# Redesigning a nanobody against hydrogenase maturation protease

The target is hydrogenase maturation protease: MKEENNFNIFIIGIGNENRKDDAIGIKVISVLEKMALSGVQLIKIQDDITDLLNLWANARLVILIDAVISDNPPGTIIRIDANDLSSFKSIKTTSTHSLSIINLIQLAKILGTLPEKLIFYGIEIKNKDLGFGIDEKVEKSIKKLVSQILLEINQISYSSLKPKGWLFVSHMP

The starting nanobody, numbered sequentially like the target: QVQLVESGGGLVQAEGSLRLSCLVSGDTSGVNFMGWYRQAPGKQREFVARINRLGQTNYADSVRGRFTISKDNSKKTLYLQMGSLQPEDTAVYYCRLGWDFDYWGQGTQVTVSS

In silico complex, binder last:
């Protein structure tokens, strides 16, 4: 971490860089790192999610990004607001951390330490075999997901109100 | 159900101070955070401050160091102590409780004159 301050927004990519499509969460973070976002902390996690409960306790927005395998075509973007746990339970995930993330959310809810807003983004994948490289359809979804993440960041700054026109956050704030 | 009633708004001179209160009634078992938001005429509603159950706080950069959020669980009241007020702080201030349901107060007007 660069300096200790009160970050309001955390974006967390979960995945394994050594497993083709399972690296998608990590790659999304790498794309976001190039955009010099102010007030946003970008985190890559492969294995250890135990600190998430402490991490998000004081956050305004937490975005989790992970690979999913379900009944959708590869590259499909699935958005779940953690306030609706029933929608979260309806997805079928094969990520090593997805079930643990649900349990951590439920524990944080009981403890009263949830962030103001917590969004899970799942990206439907095709291939998590050993090696490098991401399926073309899965890789194309990265641009769409980055655009959606930027909208989430903008909206949290303005609560639930929508401006008359859309505000877009591009490569520069 | 939950009800929120803000009070303590009014007219104050620049560099002055004001304390807003938000009285919370009803069942708060699903509440994970409490916060203050504000909306100036012709602008979007914006975040001001929040506090969670652990007492951890977060502030918008525009008010950090001047405003203090706190709560008194025994009185079921959320506070916003506002100091070093500037005309730019003029807005309707809203109390919010959230997670499972978004509860908003009616708002209280704060007007800062030069």
């Amino acid at each position: 971490m660069k300096e200790e301050n009160n970050f309001n927004i955390f974006i967390i990519g979960i995945g394994n860089e050594n497993r083709k499509d399972d690296a998608i969460g990590i790659k999304v973070i790498s794309v976001l790192e190039k955009m010099a976002l102010s007030g946003v902390q970008l985190i890559k996690i492969q294995d250890d999610i135990t600190d998430l409960l402490n991490l998000w306790a004081n956050a305004r927005l937490v975005i989790l990004i992970d690979a999913v395998i379900s009944d959708n075509p590869p590259g499909t973007i699935i958005r779940i607001d953690a306030n609706d746990l029933s929608s979260f339970k309806s997805i079928k995930t094969t990520s090593t951390h997805s079930l643990s993330i649900i349990n951590l959310i439920q524990l944080a809810k009981i403890l009263g330490t949830l962030p103001e807003k917590l969004i899970f983004y799942g990206i439907e994948i095709k291939n998590k075999d050993l090696g490098f490289g991401i399926d073309e359809k899965v890789e194309k979804s990265i641009k769409k997901l980055v655009s959606q993440i930027l909208l989430e960041i903008n909206q949290i700054s303005y609560s639930s109100l929508k401006p008359k026109g859309w505000l877009f956050v591009s490569h520069m704030p | 159900q939950v009800q929120l009633v803000e009070s303590g708004g009014g007219l104050v001179q620049a560099e002055g101070s004001l304390r807003l209160s938000c009285l919370v009634s009803g069942d708060t078992s699903g509440v994970n955070f409490m916060g203050w938001y504000r909306q100036a005429p012709g602008k979007q509603r914006e975040f001001v401050a929040r506090i969670n159950r652990l007492g951890q706080t977060n502030y918008a950069d525009s008010v950090r160091g001047r405003f203090t959020i706190s709560k008194d669980n025994s009185k079921k009241t959320l506070y916003l102590q506002m100091g070093s007020l500037q005309p730019e702080d003029t807005a309707v201030y809203y109390c919010r409780l959230g997670w499972d349901f978004d509860y908003w107060g009616q708002g209280t007007q704060v007007t800062v004159s030069s």

Every structure here is a computer model, and every effect on binding is predicted from those models rather than measured.

## CDR2 and its neighbors

The interaction made by the Arg53→Tyr + Gln56→Arg variant is predicted to lose strength against the starting design, our first reference. In that design, these CDR2 residues rest against the target's Gly112 and Asn58, respectively. The variant has no reliable pose, so we cannot tell whether removing one positive charge or adding another is responsible.

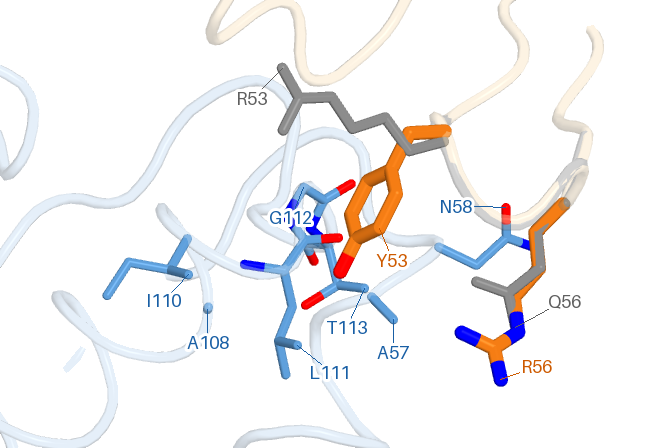
Arg53→Tyr + Gln56→Arg, overlaid on the reference pose near target Gly112 and Asn58, with old side chains gray, new ones orange and target residues blue. Throughout, dashed lines are the polar contacts of just the one model drawn; the description keeps to bonds found in a majority of the models.

For Arg50→Gln + Thr57→Val + Trp99→Phe, the predicted outcome is a loss. Arg50 hydrogen-bonds to the backbone of target Ala59, and Thr57 uses its own backbone to bond with target Asn58. Trp99, in CDR3, lies against the target's Ala82, Asn83 and Leu114 through Glu116. A smaller ring may cover that patch less well, though the variant's placement is too uncertain to check.

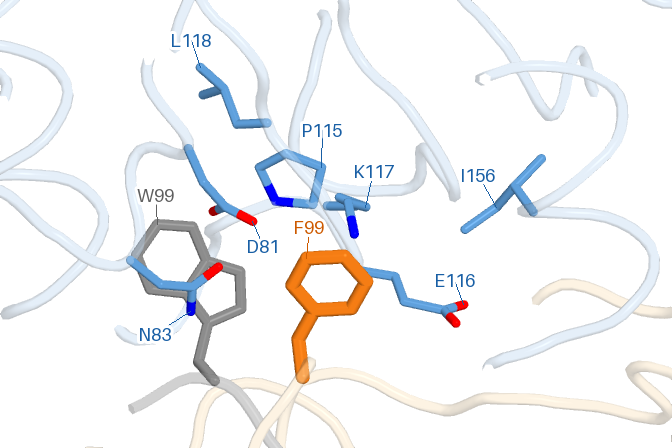
Trp99→Phe, overlaid on the reference pose near target Asn83, Pro115 and Glu116.

Grafting Met34→Leu + Gln56→Asn + Asn58→Leu onto the reference loosens its predicted grip and leaves the pose unresolved. Met34 has no consistent target contact, while Gln56 touches target Asn58. The nanobody's own Asn58 hydrogen-bonds to target Asn8 and the backbone of target Asn58. Leucine's side chain cannot form hydrogen bonds, which may contribute.

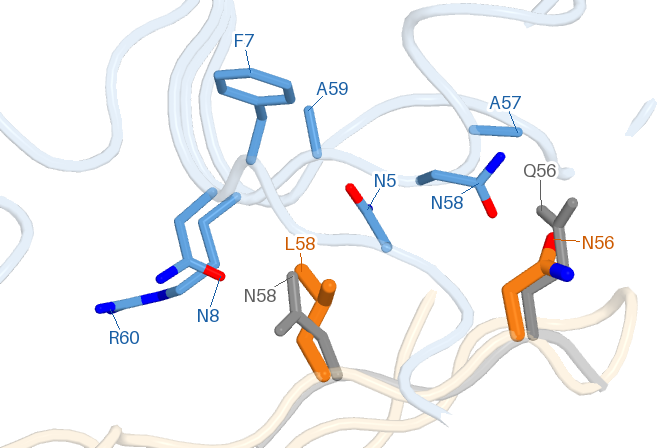
Asn58→Leu + Gln56→Asn near target Asn8, Asn58 and Arg60.

## The target's Lys109 to Glu116 stretch

The Phe33→Trp + Gly55→Asp variant gains predicted strength and becomes the reference. Position 33, in CDR1, sits against target Glu116 before and after, and position 55 has no steady contact either way. Nearby, the nanobody's Asn32 picks up a hydrogen bond to the backbone of target Lys109. Tryptophan's broader ring may seat CDR1 better, but the two changes are not tested separately.

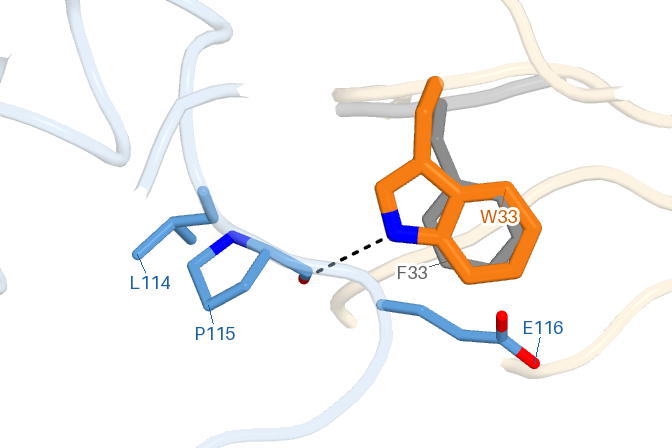
Phe33→Trp beside target Leu114, Pro115 and Glu116.

The outcome of Arg53→Ile + Asn58→Ser + Asp100→Gln is a large predicted loss, with no dependable pose. In the reference, Arg53 hydrogen-bonds to the backbone of target Ile110, the nanobody's Asn58 bonds to target Asn8 and Asn58, and Asp100 forms a salt bridge with target Lys109. Isoleucine has no side-chain donor, serine has less reach and glutamine has no charge, so each is a plausible cause.

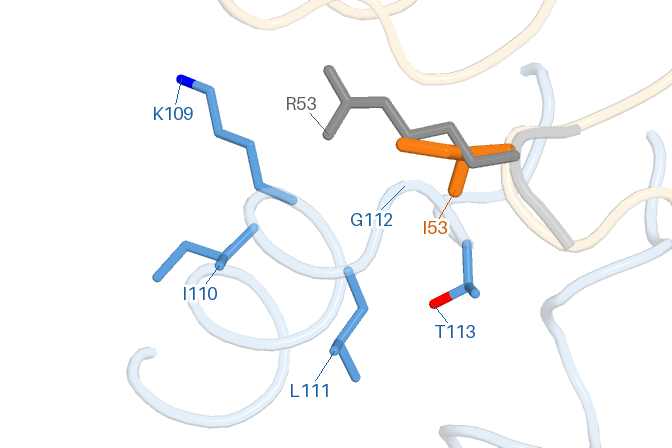
Arg53→Ile, overlaid on the reference pose near target Ile110 and Gly112.

Adding Asn32→Tyr + Asp100→Asn sharply loosens the modelled grip. The compact Asn32 hydrogen-bonds to the target backbone at Lys109, Thr113 and Leu114, where a tyrosine ring may fit poorly. Asparagine at 100 keeps aspartate's shape but lacks the charge that pairs with target Lys109. No trustworthy pose emerges to test either idea.

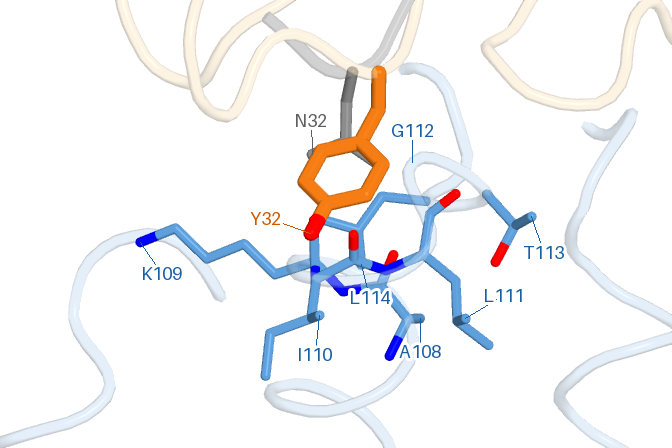
Asn32→Tyr, overlaid on the reference pose near target Lys109, Thr113 and Leu114.

## CDR3 and the loops beside it

The interaction made by Arg53→Ile + Asp102→Asn is predicted to be far weaker than the reference's, and its geometry is unclear. Asp102 only grazes target Trp166, making the loss of Arg53's bond to the target's Ile110 backbone the more obvious suspect. Backbone carbonyls exposed near a helix end suit a positively charged donor. Still, a role for Asp102 cannot be excluded.

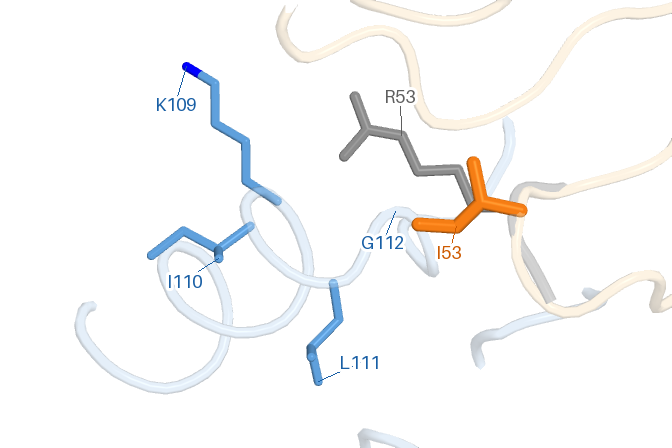
Arg53→Ile, overlaid on the reference pose beside target Lys109 through Gly112.

With Trp33→Val + Asp102→Leu, the computed outcome is a large loss. Valine offers much less surface than the ring lying against target Glu116, and leucine removes a charge from the interface's edge near target Trp166. The model cannot place this variant with confidence, so neither effect can be singled out.

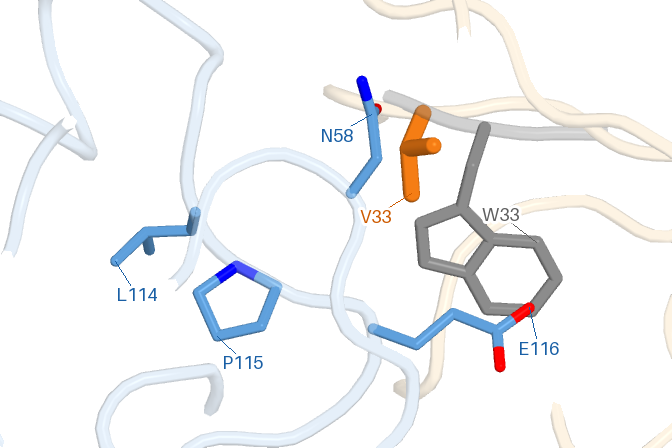
Trp33→Val near target Leu114, Pro115 and Glu116.

Grafting on Trp33→Leu + Arg96→Lys + Trp99→His greatly weakens the predicted hold, leaving no credible pose. All three original residues meet target Glu116, Arg96 through a salt bridge. Trp99 also hydrogen-bonds to target Asn83 and reaches Lys117 and Leu118. Lysine preserves the charge, but shrinking both tryptophans probably sacrifices considerable packing.

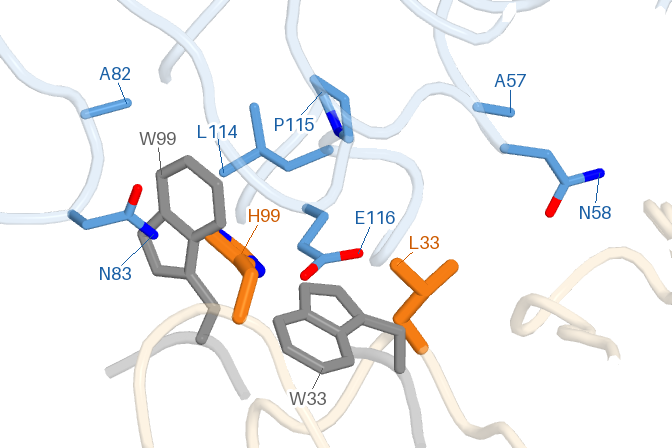
Trp99→His + Trp33→Leu near target Ala82, Asn83 and Glu116.

The Arg50→Ser + Asp102→Gly variant loses a great deal of predicted strength against the reference. Arg50 hydrogen-bonds to the backbone of target Asn58 and Ala59, which the much shorter serine may not reach. Glycine could also make CDR3 floppier, even though Asp102 hardly meets the target. With the pose undetermined, the cause stays open.

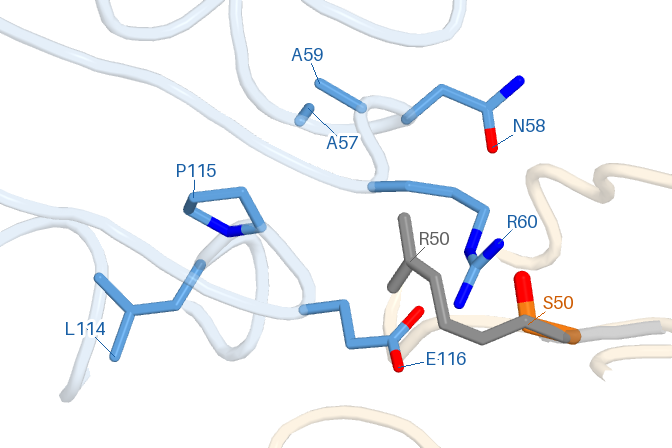
Arg50→Ser, overlaid on the reference pose near target Asn58, Ala59 and Glu116.

## Along the target's backbone

The predicted outcome of Asn52→Asp + Arg53→Ala is a steep loss, without a settled pose. Both original residues hydrogen-bond to the target's backbone, Asn52 at Ala57 and Arg53 at Ile110. Neither replacement side chain can normally donate such a bond, and aspartate may repel a carbonyl oxygen.

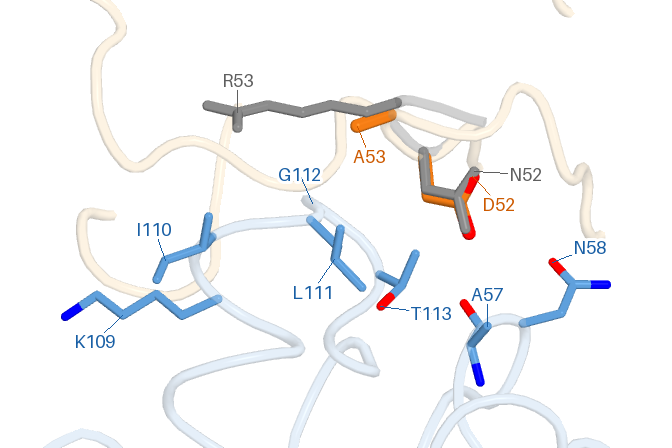
Asn52→Asp + Arg53→Ala, overlaid on the reference pose near target Ala57 and Ile110.

Introducing Trp99→Ile + Asp102→Tyr loosens the predicted grip severely. Isoleucine cannot reproduce the flat ring that spans the target's Asn83 and Leu114 regions, and tyrosine adds bulk where Asp102 just brushes target Trp166. No convincing pose results. Every replacement of Trp99 has fared worse, though always alongside other changes.

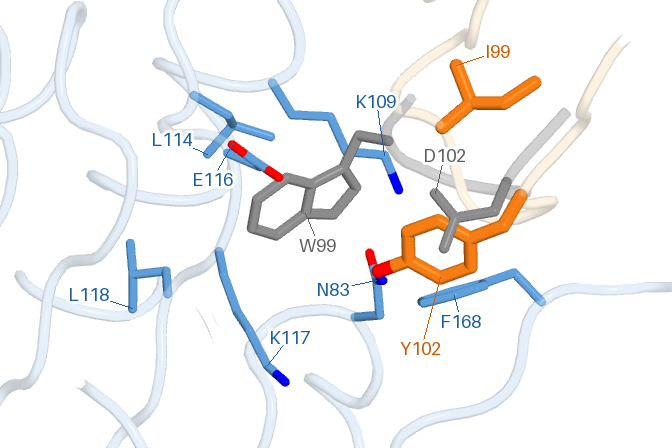
Trp99→Ile + Asp102→Tyr, overlaid on the reference pose near target Asn83, Glu116 and Phe168.

The interaction made by Asn32→Gln + Gln56→Met gains predicted strength, and this variant takes over as the reference. Gln32 gives up Asn32's hydrogen bonds to the target backbone and instead packs against target Lys109 and Leu114. Met56 settles onto target Ala57 and Asn58, which glutamine only skimmed.

The pose shifts too: Arg53 gains a bond to the backbone of target Lys109, while Leu54 eases away from target Thr113. Better packing may outweigh the lost hydrogen bonds, but the credit belongs to the pair of changes.

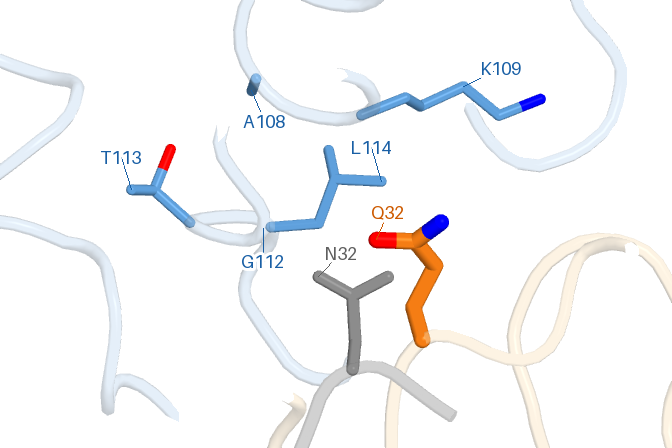
Asn32→Gln beside target Lys109, Thr113 and Leu114.

For Leu54→Met + Asp100→Gly, the computed result is a large loss, and the pose is uncertain. Leu54 has only glancing contact with target Leu111 through Thr113, whereas Asp100 pairs with target Lys109. Each variant that removes this negative charge fares far worse, suggesting that the salt bridge matters, although none removes it alone.

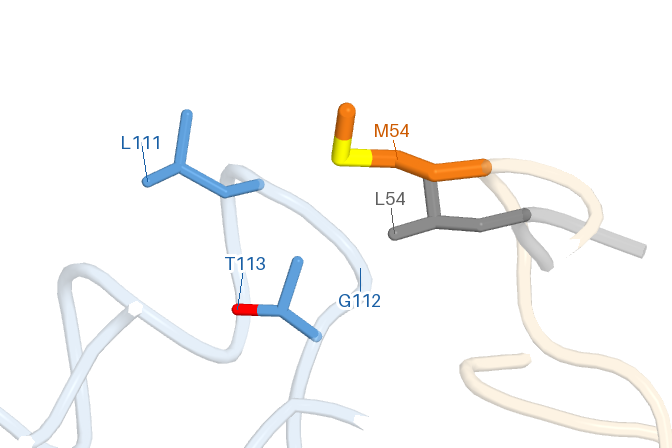
Leu54→Met beside target Leu111, Gly112 and Thr113.

## Around the target's Glu116

Grafting Met34→Arg + Arg50→Ser + Phe101→Gly onto the reference improves its predicted grip, and all three changes are kept. Positions 34 and 101 make no steady target contact before or after. Arg50 had bonded to the backbone of target Asn58 and Ala59 and formed a salt bridge with target Glu116. Ser50 simply hydrogen-bonds to Glu116.

As the pose shifts, the nanobody's Tyr37 and Arg96 lose their bonds to target Glu116, and Trp99 stops packing against target Pro115. In exchange, Arg53 gains a hydrogen bond to the target's Ile110 backbone, and the nanobody's Asn58 gains one to target Asn58. These contacts do not clearly explain the improvement. Arg50→Ser also appeared in a far worse variant, so its effect may depend on the surrounding changes.

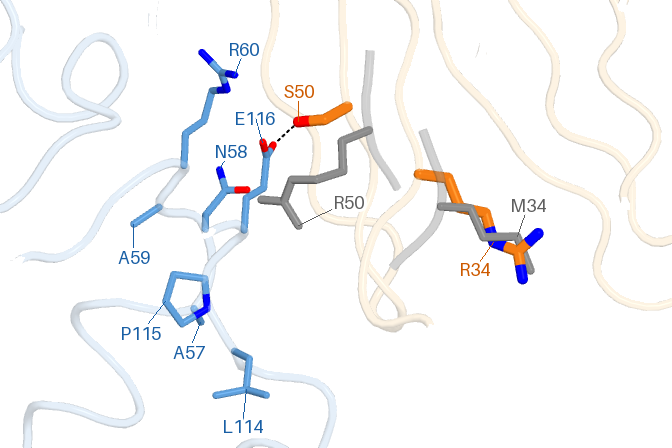
Arg50→Ser + Met34→Arg near target Asn58, Ala59 and Glu116.

## What the target wants from a binder

The best design carries Asn32→Gln + Phe33→Trp + Met34→Arg + Arg50→Ser + Gly55→Asp + Gln56→Met + Phe101→Gly. It is predicted to bind far better than the start, with moderate confidence in the modelled interface.

Its sequence is: QVQLVESGGGLVQAEGSLRLSCLVSGDTSGVQWRGWYRQAPGKQREFVASINRLDMTNYADSVRGRFTISKDNSKKTLYLQMGSLQPEDTAVYYCRLGWDGDYWGQGTQVTVSS

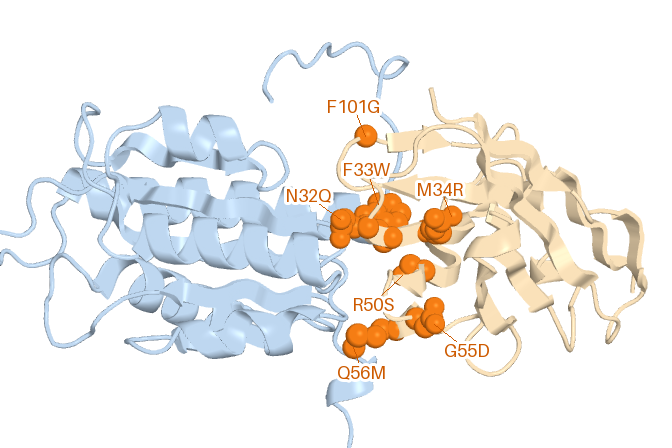
The whole final complex, with the target pale blue, the nanobody pale orange and side chains that differ from the start as orange spheres.

The predictions favor large aromatic side chains around target Glu116: Trp33 beside it, and Trp99 spanning from there to target Leu114, Ala82 and Asn83. They favor a negative charge at nanobody position 100 facing target Lys109, and a long donor, Arg53, for the target backbone at Lys109 and Ile110. Gln32 adds packing against target Lys109 and Leu114.

At the target's Ala57 and Asn58, the favored mix is hydrogen bonding from the nanobody's Asn52, Asn58 and Thr57 backbone, plus flexible packing from Met56. Target Glu116 does not appear to require a salt bridge, since the best design meets it with neutral partners, including Ser50.

The predictions argue against shrinking either tryptophan, neutralizing Asp100 or replacing the side chains at nanobody positions 52, 53 and 58 that supply hydrogen bonds. Replacing Asp102 also accompanies large losses despite its marginal contact. Because every variant combines changes, these preferences remain inferences rather than isolated effects.